The binder covered a largely helical surface of the chromate resistance protein, where exposed aliphatic and aromatic side chains were bordered by charged residues and short loops. The binder itself was an 87-residue miniprotein that laid two helices against this surface. All structures and changes in binding reported here were predicted, not measured.

Target sequence: MKWVTREKVHVDRVACPWLIKRFIDPEAEFIFVPRDTDPSTIKDGIPFDMRGVELGHHVINVRYAFMEKYNIQNPALKRIQLIVREADTHPENPSPLAVALDIFGRGYTLLCKDDYETLEKEFYLYDALYAYFKENKVK

Starting binder sequence: HEEERRERLRELFELRDAILEQRRQFRRAMRELRRVLRQERRKETDEAGREAVDAKRERLDRVQEAFEDVFDELMEAVERQIAEAAQ

Folding the sequences together gives this model.
């Protein structure tokens, strides 16, 4: 299935594609369009994190909308989503992982890295985080 | 255009400094987690308990390896763009 979102990758726009590819649609293909693209003109694929779509463009709403729509109850995913939220919202005392994810997203954006290459590299990060938290009986 | 280049270089230097600082903080956090895992391993009384802690440490190794790879890539990219903007 094709999944369509705005270009200019942020922390949220890597975490959501990772969630889709690993837990929703293993055959997902990601298409990045200009930020001002009208979602109603998209004829092939599922739009997400765009103006006026079911899987809305607000960072918090996109993460909650995915988890609600697909009934995701995984504790490891919830821990990852909290870290991503910290990276997006910049709380007073963020975890070191959240700060690292934030600088990765900002760095890739400022340095104009290829969105597809960015996803491939950062999916590896989220896979490692998931493996670490999935088996976590210890903090 | 000269003003744009100076502003771009300023942004790149600030990004480089932020990456370096966050890499230091990340490494400090990883060292602390490894110390905690070593203490937990010492408290285990059977082999199954020790193996579970060892598996956890191996997964932490994978997390650190993944994050370090991205830190390396970003540092290489920012240094390259600094060199390009300075030309």
């Amino acid at each position: 299935m094709k999944w369509v979102t705005r270009e200019k990758v942020h922390v949220d726009r890597v975490a959501c594609p990772w969630l889709i590819k690993r837990f929703i649609d293993p055959e997902a293909e990601f298409i990045f369009v200009p930020r001002d693209t009208d979602p109603s003109t998209i004829k092939d694929g599922i739009p997400f994190d765009m103006r006026g779509v079911e899987l809305g463009h607000h960072v918090i709403n996109v993460r909650y909308a995915f988890m609600e729509k697909y009934n995701i109850q995984n504790p490891a995913l919830k821990r990852i989503q909290l870290i991503v939220r910290e990276a997006d919202t910049h709380p007073e005392n963020p975890s070191p992982l959240a700060v690292a994810l934030d600088i990765f997203g900002r760095g890739y954006t400022l340095l104009c890295k290829d969105d597809y290459e960015t996803l491939e590299k950062e999916f590896y990060l989220y896979d490692a985080l998931y493996a670490y938290f999935k088996e976590n009986k210890v903090k | 255009h000269e003003e744009e280049r100076r502003e771009r270089l300023r942004e790149l230097f600030e990004l480089r400094d932020a990456i370096l600082e966050q890499r230091r903080q990340f490494r400090r956090a990883m060292r602390e987690l490894r110390r905690v895992l070593r203490q937990e391993r010492r408290k285990e009384t059977d082999e199954a308990g020790r193996e579970a802690v060892d598996a956890k440490r191996e997964r932490l190794d994978r997390v650190q390896e993944a994050f370090e790879d991205v830190f390396d890539e970003l540092m290489e990219a920012v240094e390259r763009q600094i060199a390009e903007a300075a030309q």

In the starting model, the binder's first helix ran along the target from P96 to L111. Its second helix crossed both that stretch and the one from K121 to E135. Each mutant was built on, and compared with, the parent sequence, meaning the best design up to that point.

## K56→Y and R62→A

Both mutations lay in the binder's second helix. K56 had rested on target Y132 and hydrogen-bonded to its backbone, whereas R62 only grazed target A128. The pair was likely a major setback for binding, and no reliable complex was predicted. Tyrosine cannot reproduce the flexible, charged reach of lysine, but the loss could not be assigned to either mutation alone.

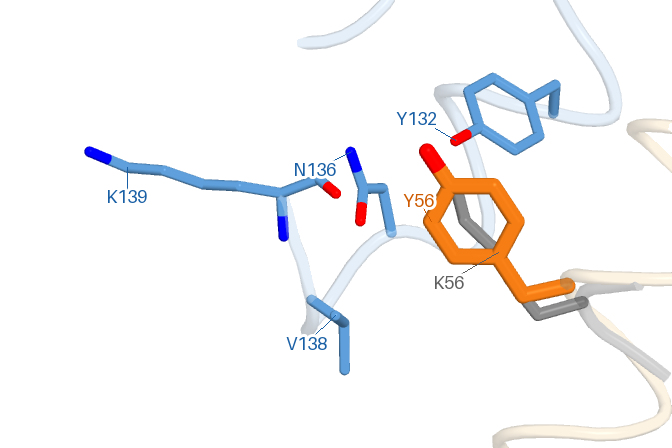
K56→Y overlaid on the parent's pose near target Y132, N136, V138 and K139, with the old side chain gray, the new one orange and target residues blue. Throughout, dashed lines are the polar contacts of just the one model drawn; only those that persist from model to model count as bonds in the text.

## Q22→H and R59→F

Binder Q22, in the first helix, had lain against target V99 and I103, and R59, in the second, against Y132 and E135. Predicted binding after Q22→H and R59→F was far worse than that of the parent sequence. The mutant found no well-defined placement. Both mutations exchanged a flexible polar chain for a rigid ring, and either ring may have been hard to accommodate.

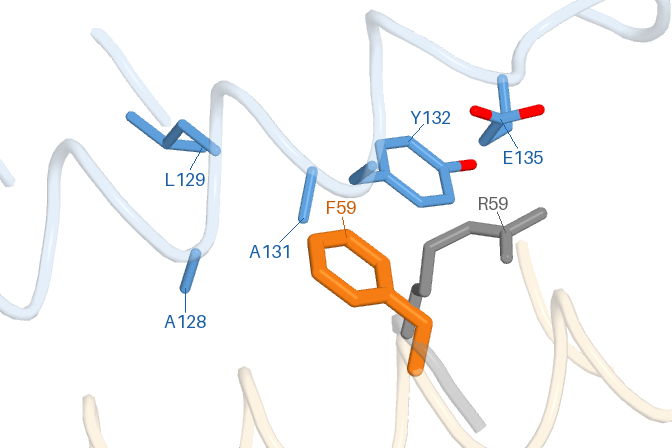
R59→F overlaid on the parent's pose, beside target A128, L129, A131, Y132 and E135.

## E4→A and E11→Q

Two glutamates were replaced early in the binder's first helix. E4 had made no persistent contact with the target, and E11 had only brushed L110. Predicted affinity went up, and this mutant became the parent sequence.

Q11 now packed against target L110, while A4 remained uninvolved. Farther away, binder K56 gained contact with target E135. A neutral amide is plausibly easier to place beside leucine than a carboxylate, although the removal of negative charge at position 4 could also have contributed.

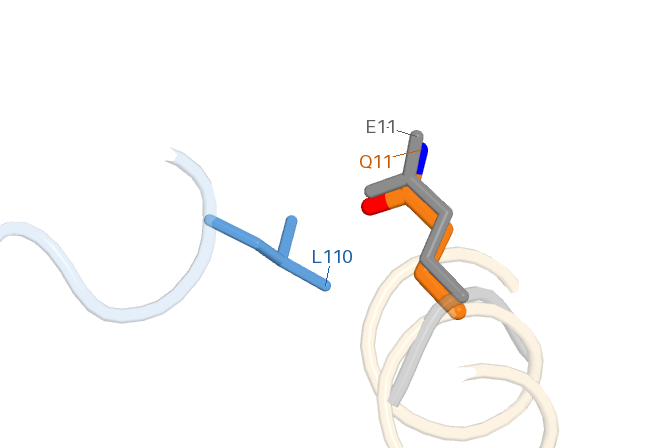
E11→Q beside target L110.

## M30→V and K56→H

Binder M30, in the first helix, had made marginal contact with target L97, while K56 in the new parent lay against Y132, E135 and V138. Here the two mutations lowered predicted binding sharply.

V30 had no lasting contact. H56 hydrogen-bonded to Y132 and packed against it and N136, but no longer reached E135 or V138. Binder R59 also lost its salt bridge to E135 and its contact with A131, and binder L15 parted from I103. The new hydrogen bond apparently did not offset these losses, though valine's lower helix propensity may have mattered too.

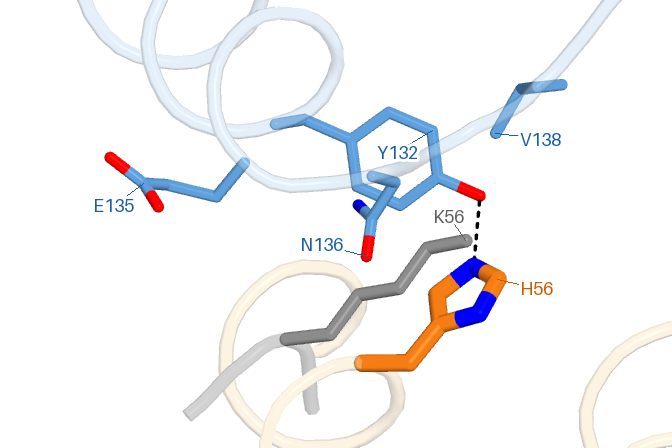
K56→H among target Y132, E135, N136 and V138.

## R62→A and Q81→M

The peripheral binder residue R62, near target A128, was changed together with Q81, which had packed on target L111 and hydrogen-bonded to its backbone. Relative to the parent sequence, the computed outcome was a large loss, with no dependable binding mode. Methionine cannot donate the hydrogen bond that glutamine did. However, R62→A had also appeared in an earlier unfavorable pair, so the arginine may have mattered more than its contacts suggested.

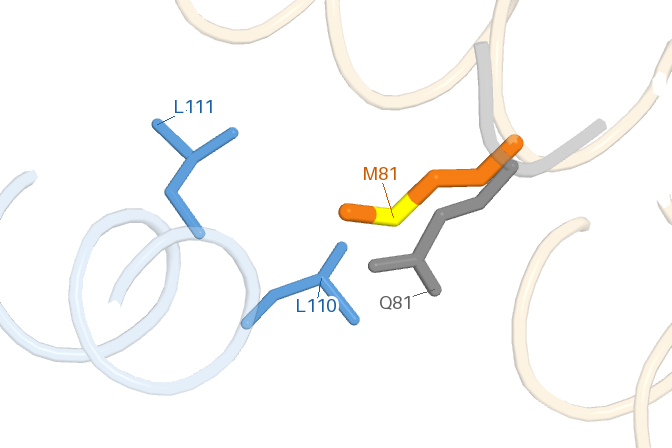
Q81→M beside target L110 and L111.

## A77→L

Binder A77, late in the second helix, had scarcely reached target L111 and K113. A77→L was likely an improvement in binding and was carried into the parent sequence.

L77 packed against L111, while binder V70 gained contact with K121 and binder E73 with Y108. Two like-charge approaches disappeared, binder E73 to target E117 and binder R80 to target K113. Leucine probably filled space that alanine had left open and adjusted the seating of the helix. The gain came even though Q11 lost its packing on L110.

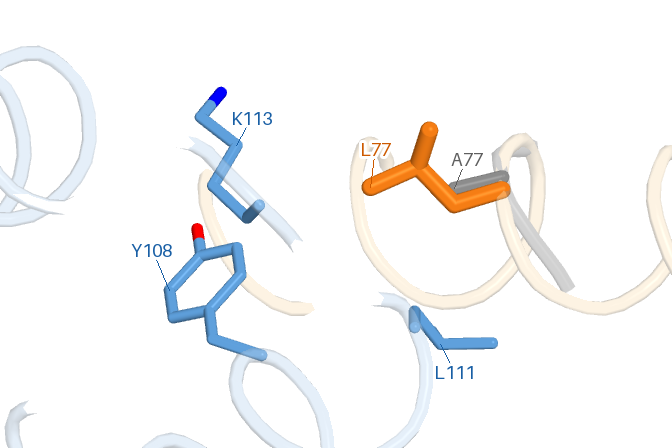
A77→L among target Y108, L111 and K113.

## L12→I and E73→D

Binder L12, in the first helix, had only skimmed target L111. E73, in the second, had hydrogen-bonded to Y108, formed a salt bridge with K113 and packed against both and K121. Predicted binding after L12→I and E73→D was on par with that of the parent sequence, which was retained.

D73 kept the hydrogen bond and the salt bridge, losing only the packing on K113. I12 lightly touched L110, and Q11 regained its contact there. The shorter acid seemed sufficient because its carboxylate still reached the same partners.

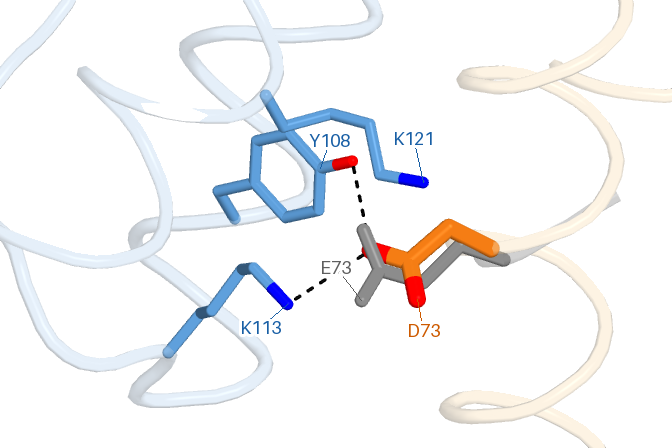
E73→D among target Y108, K113 and K121.

## F67→Q and E73→V

Binder F67, midway along the second helix, had sat among target L97, A100, L101, F104, L125 and L129. It was mutated along with E73, the partner of target Y108 and K113. Predicted affinity went down steeply, and the complex could not be modelled with confidence. Glutamine would put a polar amide into a hydrophobic hollow, and valine would remove both the hydrogen bond and the salt bridge. Either could explain the result.

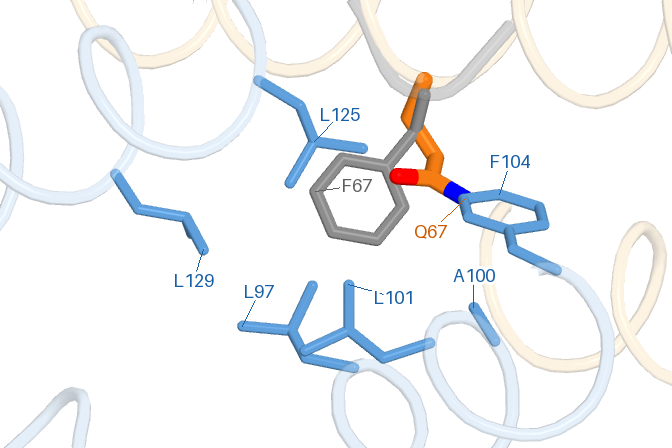
F67→Q overlaid on the parent's pose, among target L97, A100, L101, F104, L125 and L129.

## L15→N and E73→G

Binder L15 had held the first helix against target I103, G107, L110 and L111, while E73 linked the second to Y108, K113 and K121. Here the mutations greatly lowered predicted binding, leaving no settled pose. Asparagine is poorly suited to a nonpolar patch, and glycine both removes the carboxylate and tends to destabilize helices. Their separate effects remained unknown.

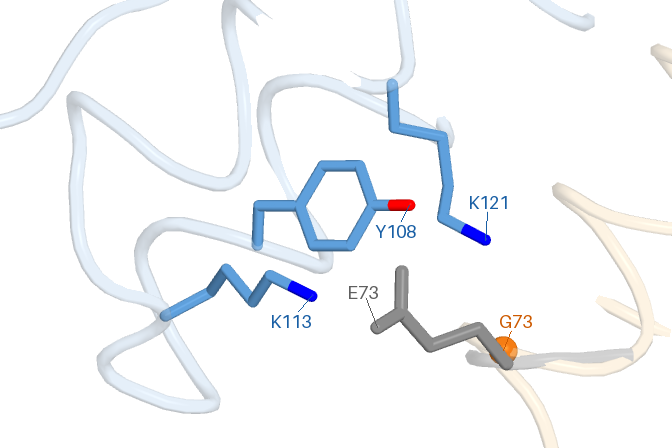
E73→G overlaid on the parent's pose, near target Y108, K113 and K121.

## K56→P and L77→V

These mutations lay far apart on the binder's second helix, where K56 had contacted target Y132 and E135, and L77 had contacted L111. Against the parent sequence, the predicted outcome was a heavy loss, and no credible complex emerged. Proline lacks the backbone NH needed for helical hydrogen bonding and may have distorted the helix. The shorter valine may also have given up the reach to L111.

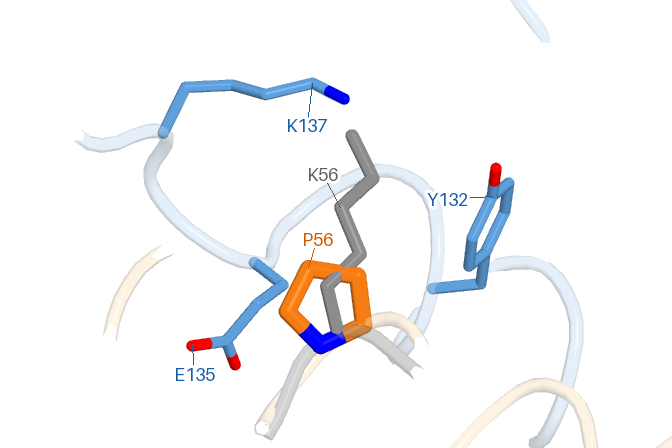
K56→P overlaid on the parent's pose, near target Y132, E135 and K137.

## L60→H and R62→N

Binder L60 had packed against target Y132, and R62 had remained at the fringe near A128. The pair was likely a severe setback for binding, with the binder's position left unresolved. Histidine would offer the tyrosine ring a more polar partner, and asparagine favors helices less than arginine does. Every mutant lacking R62 fared badly, but each also carried another mutation.

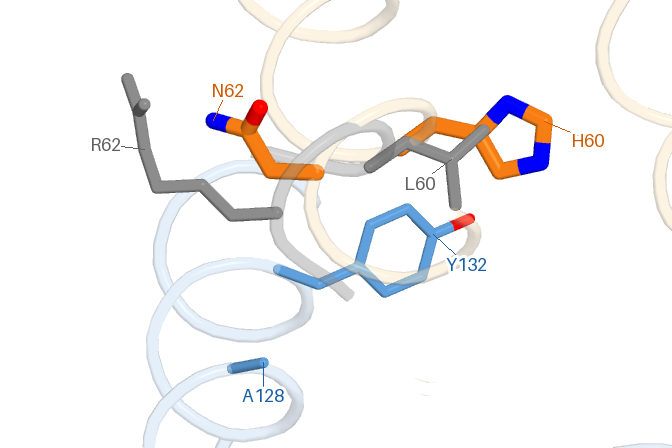
L60→H and R62→N near target A128 and Y132.

## R59→A

Binder R59 had lain against target A131 and Y132 in this parent. Modelled binding after R59→A was about equal to that of the parent sequence, and the mutation was not kept. A59 still touched Y132, and binder V70 gained contact with L125. The long, charged side chain therefore appeared dispensable. This suggested that the earlier loss with Q22→H and R59→F arose from the introduced rings or the loss of Q22, more than from the missing arginine.

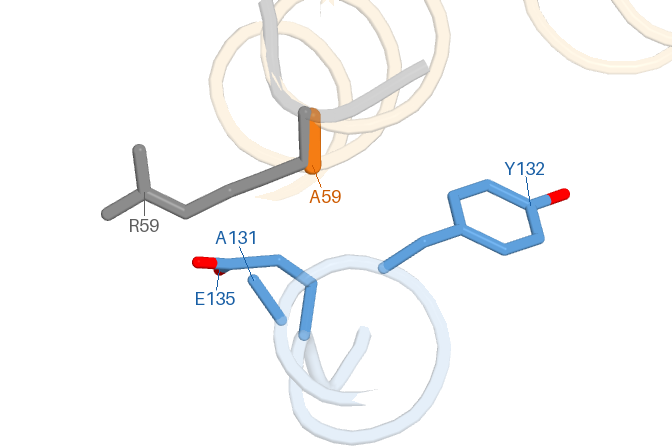
R59→A near target A131, Y132 and E135.

## V70→A

Binder V70, in the second helix, had packed against target F104, Y108 and K121. Predicted affinity for the V70→A mutant went down.

A70 touched F104 and L125 but not Y108 or K121, and the binder backbone at positions 66 and 70 formed hydrogen bonds with target Y124. Meanwhile, binder A66 lost L125, and E73 lost its packing and salt bridge with K113. The smaller side chain probably let the helix shift, at a cost that the new hydrogen bonds did not repay.

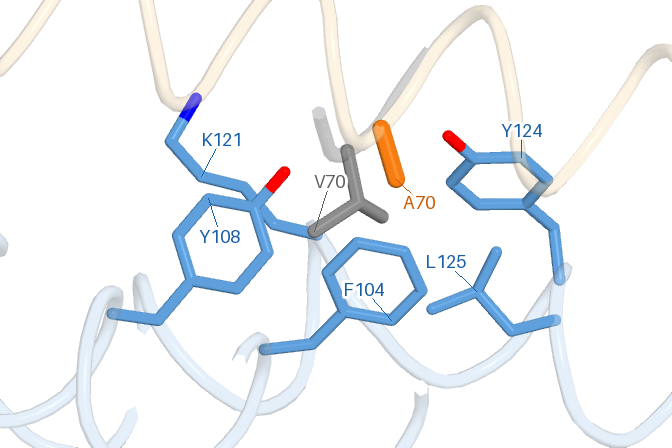
V70→A among target F104, Y108, K121, Y124 and L125.

## R59→H and F67→A

Binder R59, beside target A131 and Y132, was mutated together with F67, which had filled the hollow around target F104, L125 and L129. Here the pair lowered predicted binding drastically and yielded no trustworthy pose. Since position 59 had tolerated alanine, the cavity left by removing the phenyl ring was the likelier cause, although histidine at 59 was never tested alone.

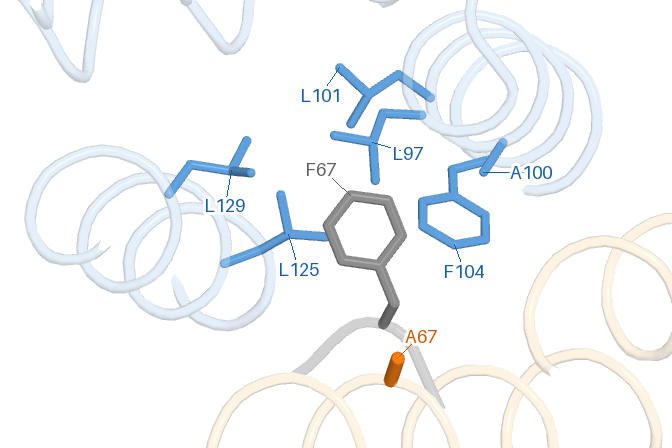
F67→A overlaid on the parent's pose, among target L97, A100, L101, F104, L125 and L129.

## V70→I

This mutation added a methylene group to binder V70, the residue set against target F104, Y108 and K121. Compared with the parent sequence, the computed outcome was a large loss, and no clear docking arrangement was found. Given that alanine was also unfavorable, the site seemed closely matched to valine. Isoleucine may have crowded the aromatic rings, though no reliable contacts were available to confirm this.

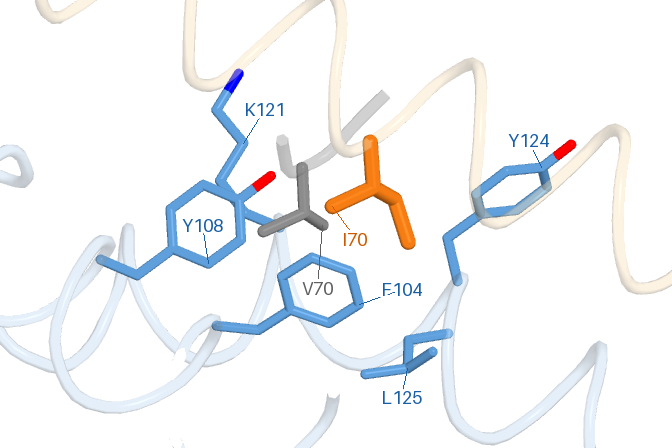
V70→I among target F104, Y108, K121, Y124 and L125.

## L15→K

Binder L15 had covered the nonpolar patch formed by target I103, G107, L110 and L111. L15→K was likely a major setback for binding, and the mutant lacked a convincing bound structure. Lysine would bring a charge into this patch, probably at a high cost in lost hydration. This single mutation supported the view that L15→N had contributed to the earlier loss.

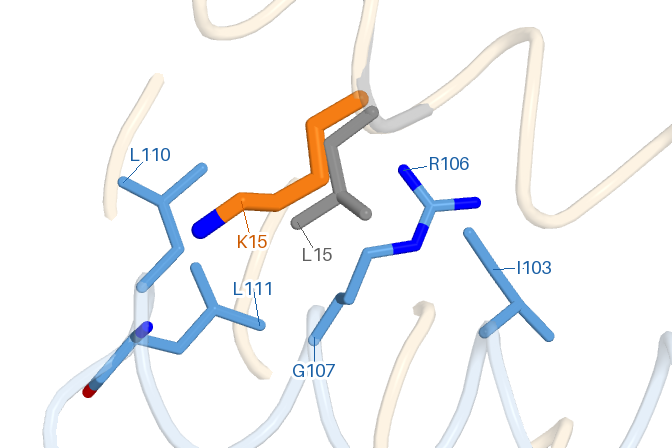
L15→K overlaid on the parent's pose, near target I103, R106, G107, L110 and L111.

## The resulting design and its interface

The best design overall carried E4→A, E11→Q and A77→L. It had a confidently modelled interface and was predicted to bind far better than the starting sequence.

Final binder sequence: HEEARRERLRQLFELRDAILEQRRQFRRAMRELRRVLRQERRKETDEAGREAVDAKRERLDRVQEAFEDVFDELMELVERQIAEAAQ

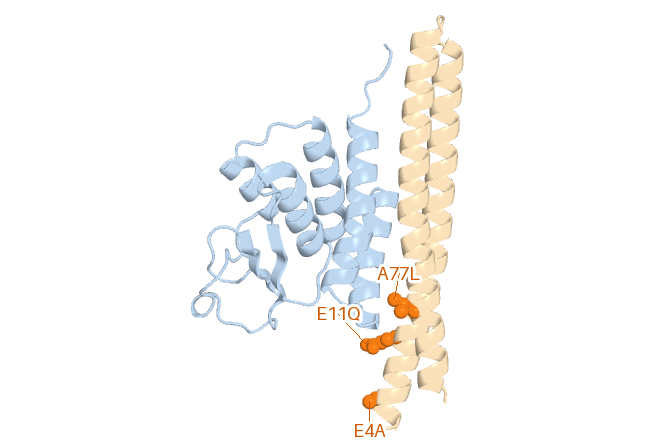
The final complex, with the target pale blue, the binder pale orange and the side chains that differ from the start shown as orange spheres.

The predictions favored a hydrophobic center with closely matched side-chain sizes. On the binder, this meant leucine at 15 over target I103 to L111, valine at 70 against F104 and Y108, and leucine at 77 against L111. A large nonpolar residue at 67, in the hollow between L97 and L129, also appeared important, although it was mutated only in pairs. Binder F26, V63, F71, L74 and V78 extended this packing but were not tested.

At the margins, the predictions favored an acid at binder position 73, either glutamate or aspartate, facing target Y108 and K113. They also favored removing the glutamates at 4 and 11 together, and tolerated alanine at 59. Evidence from pairs alone made it prudent to retain binder Q22, K56, L60, R62 and Q81. The clearest changes to avoid were a charge at 15 and either shrinking or enlarging the valine at 70, with proline or glycine in the contacting helix and a polar or small residue at 67 also suspect.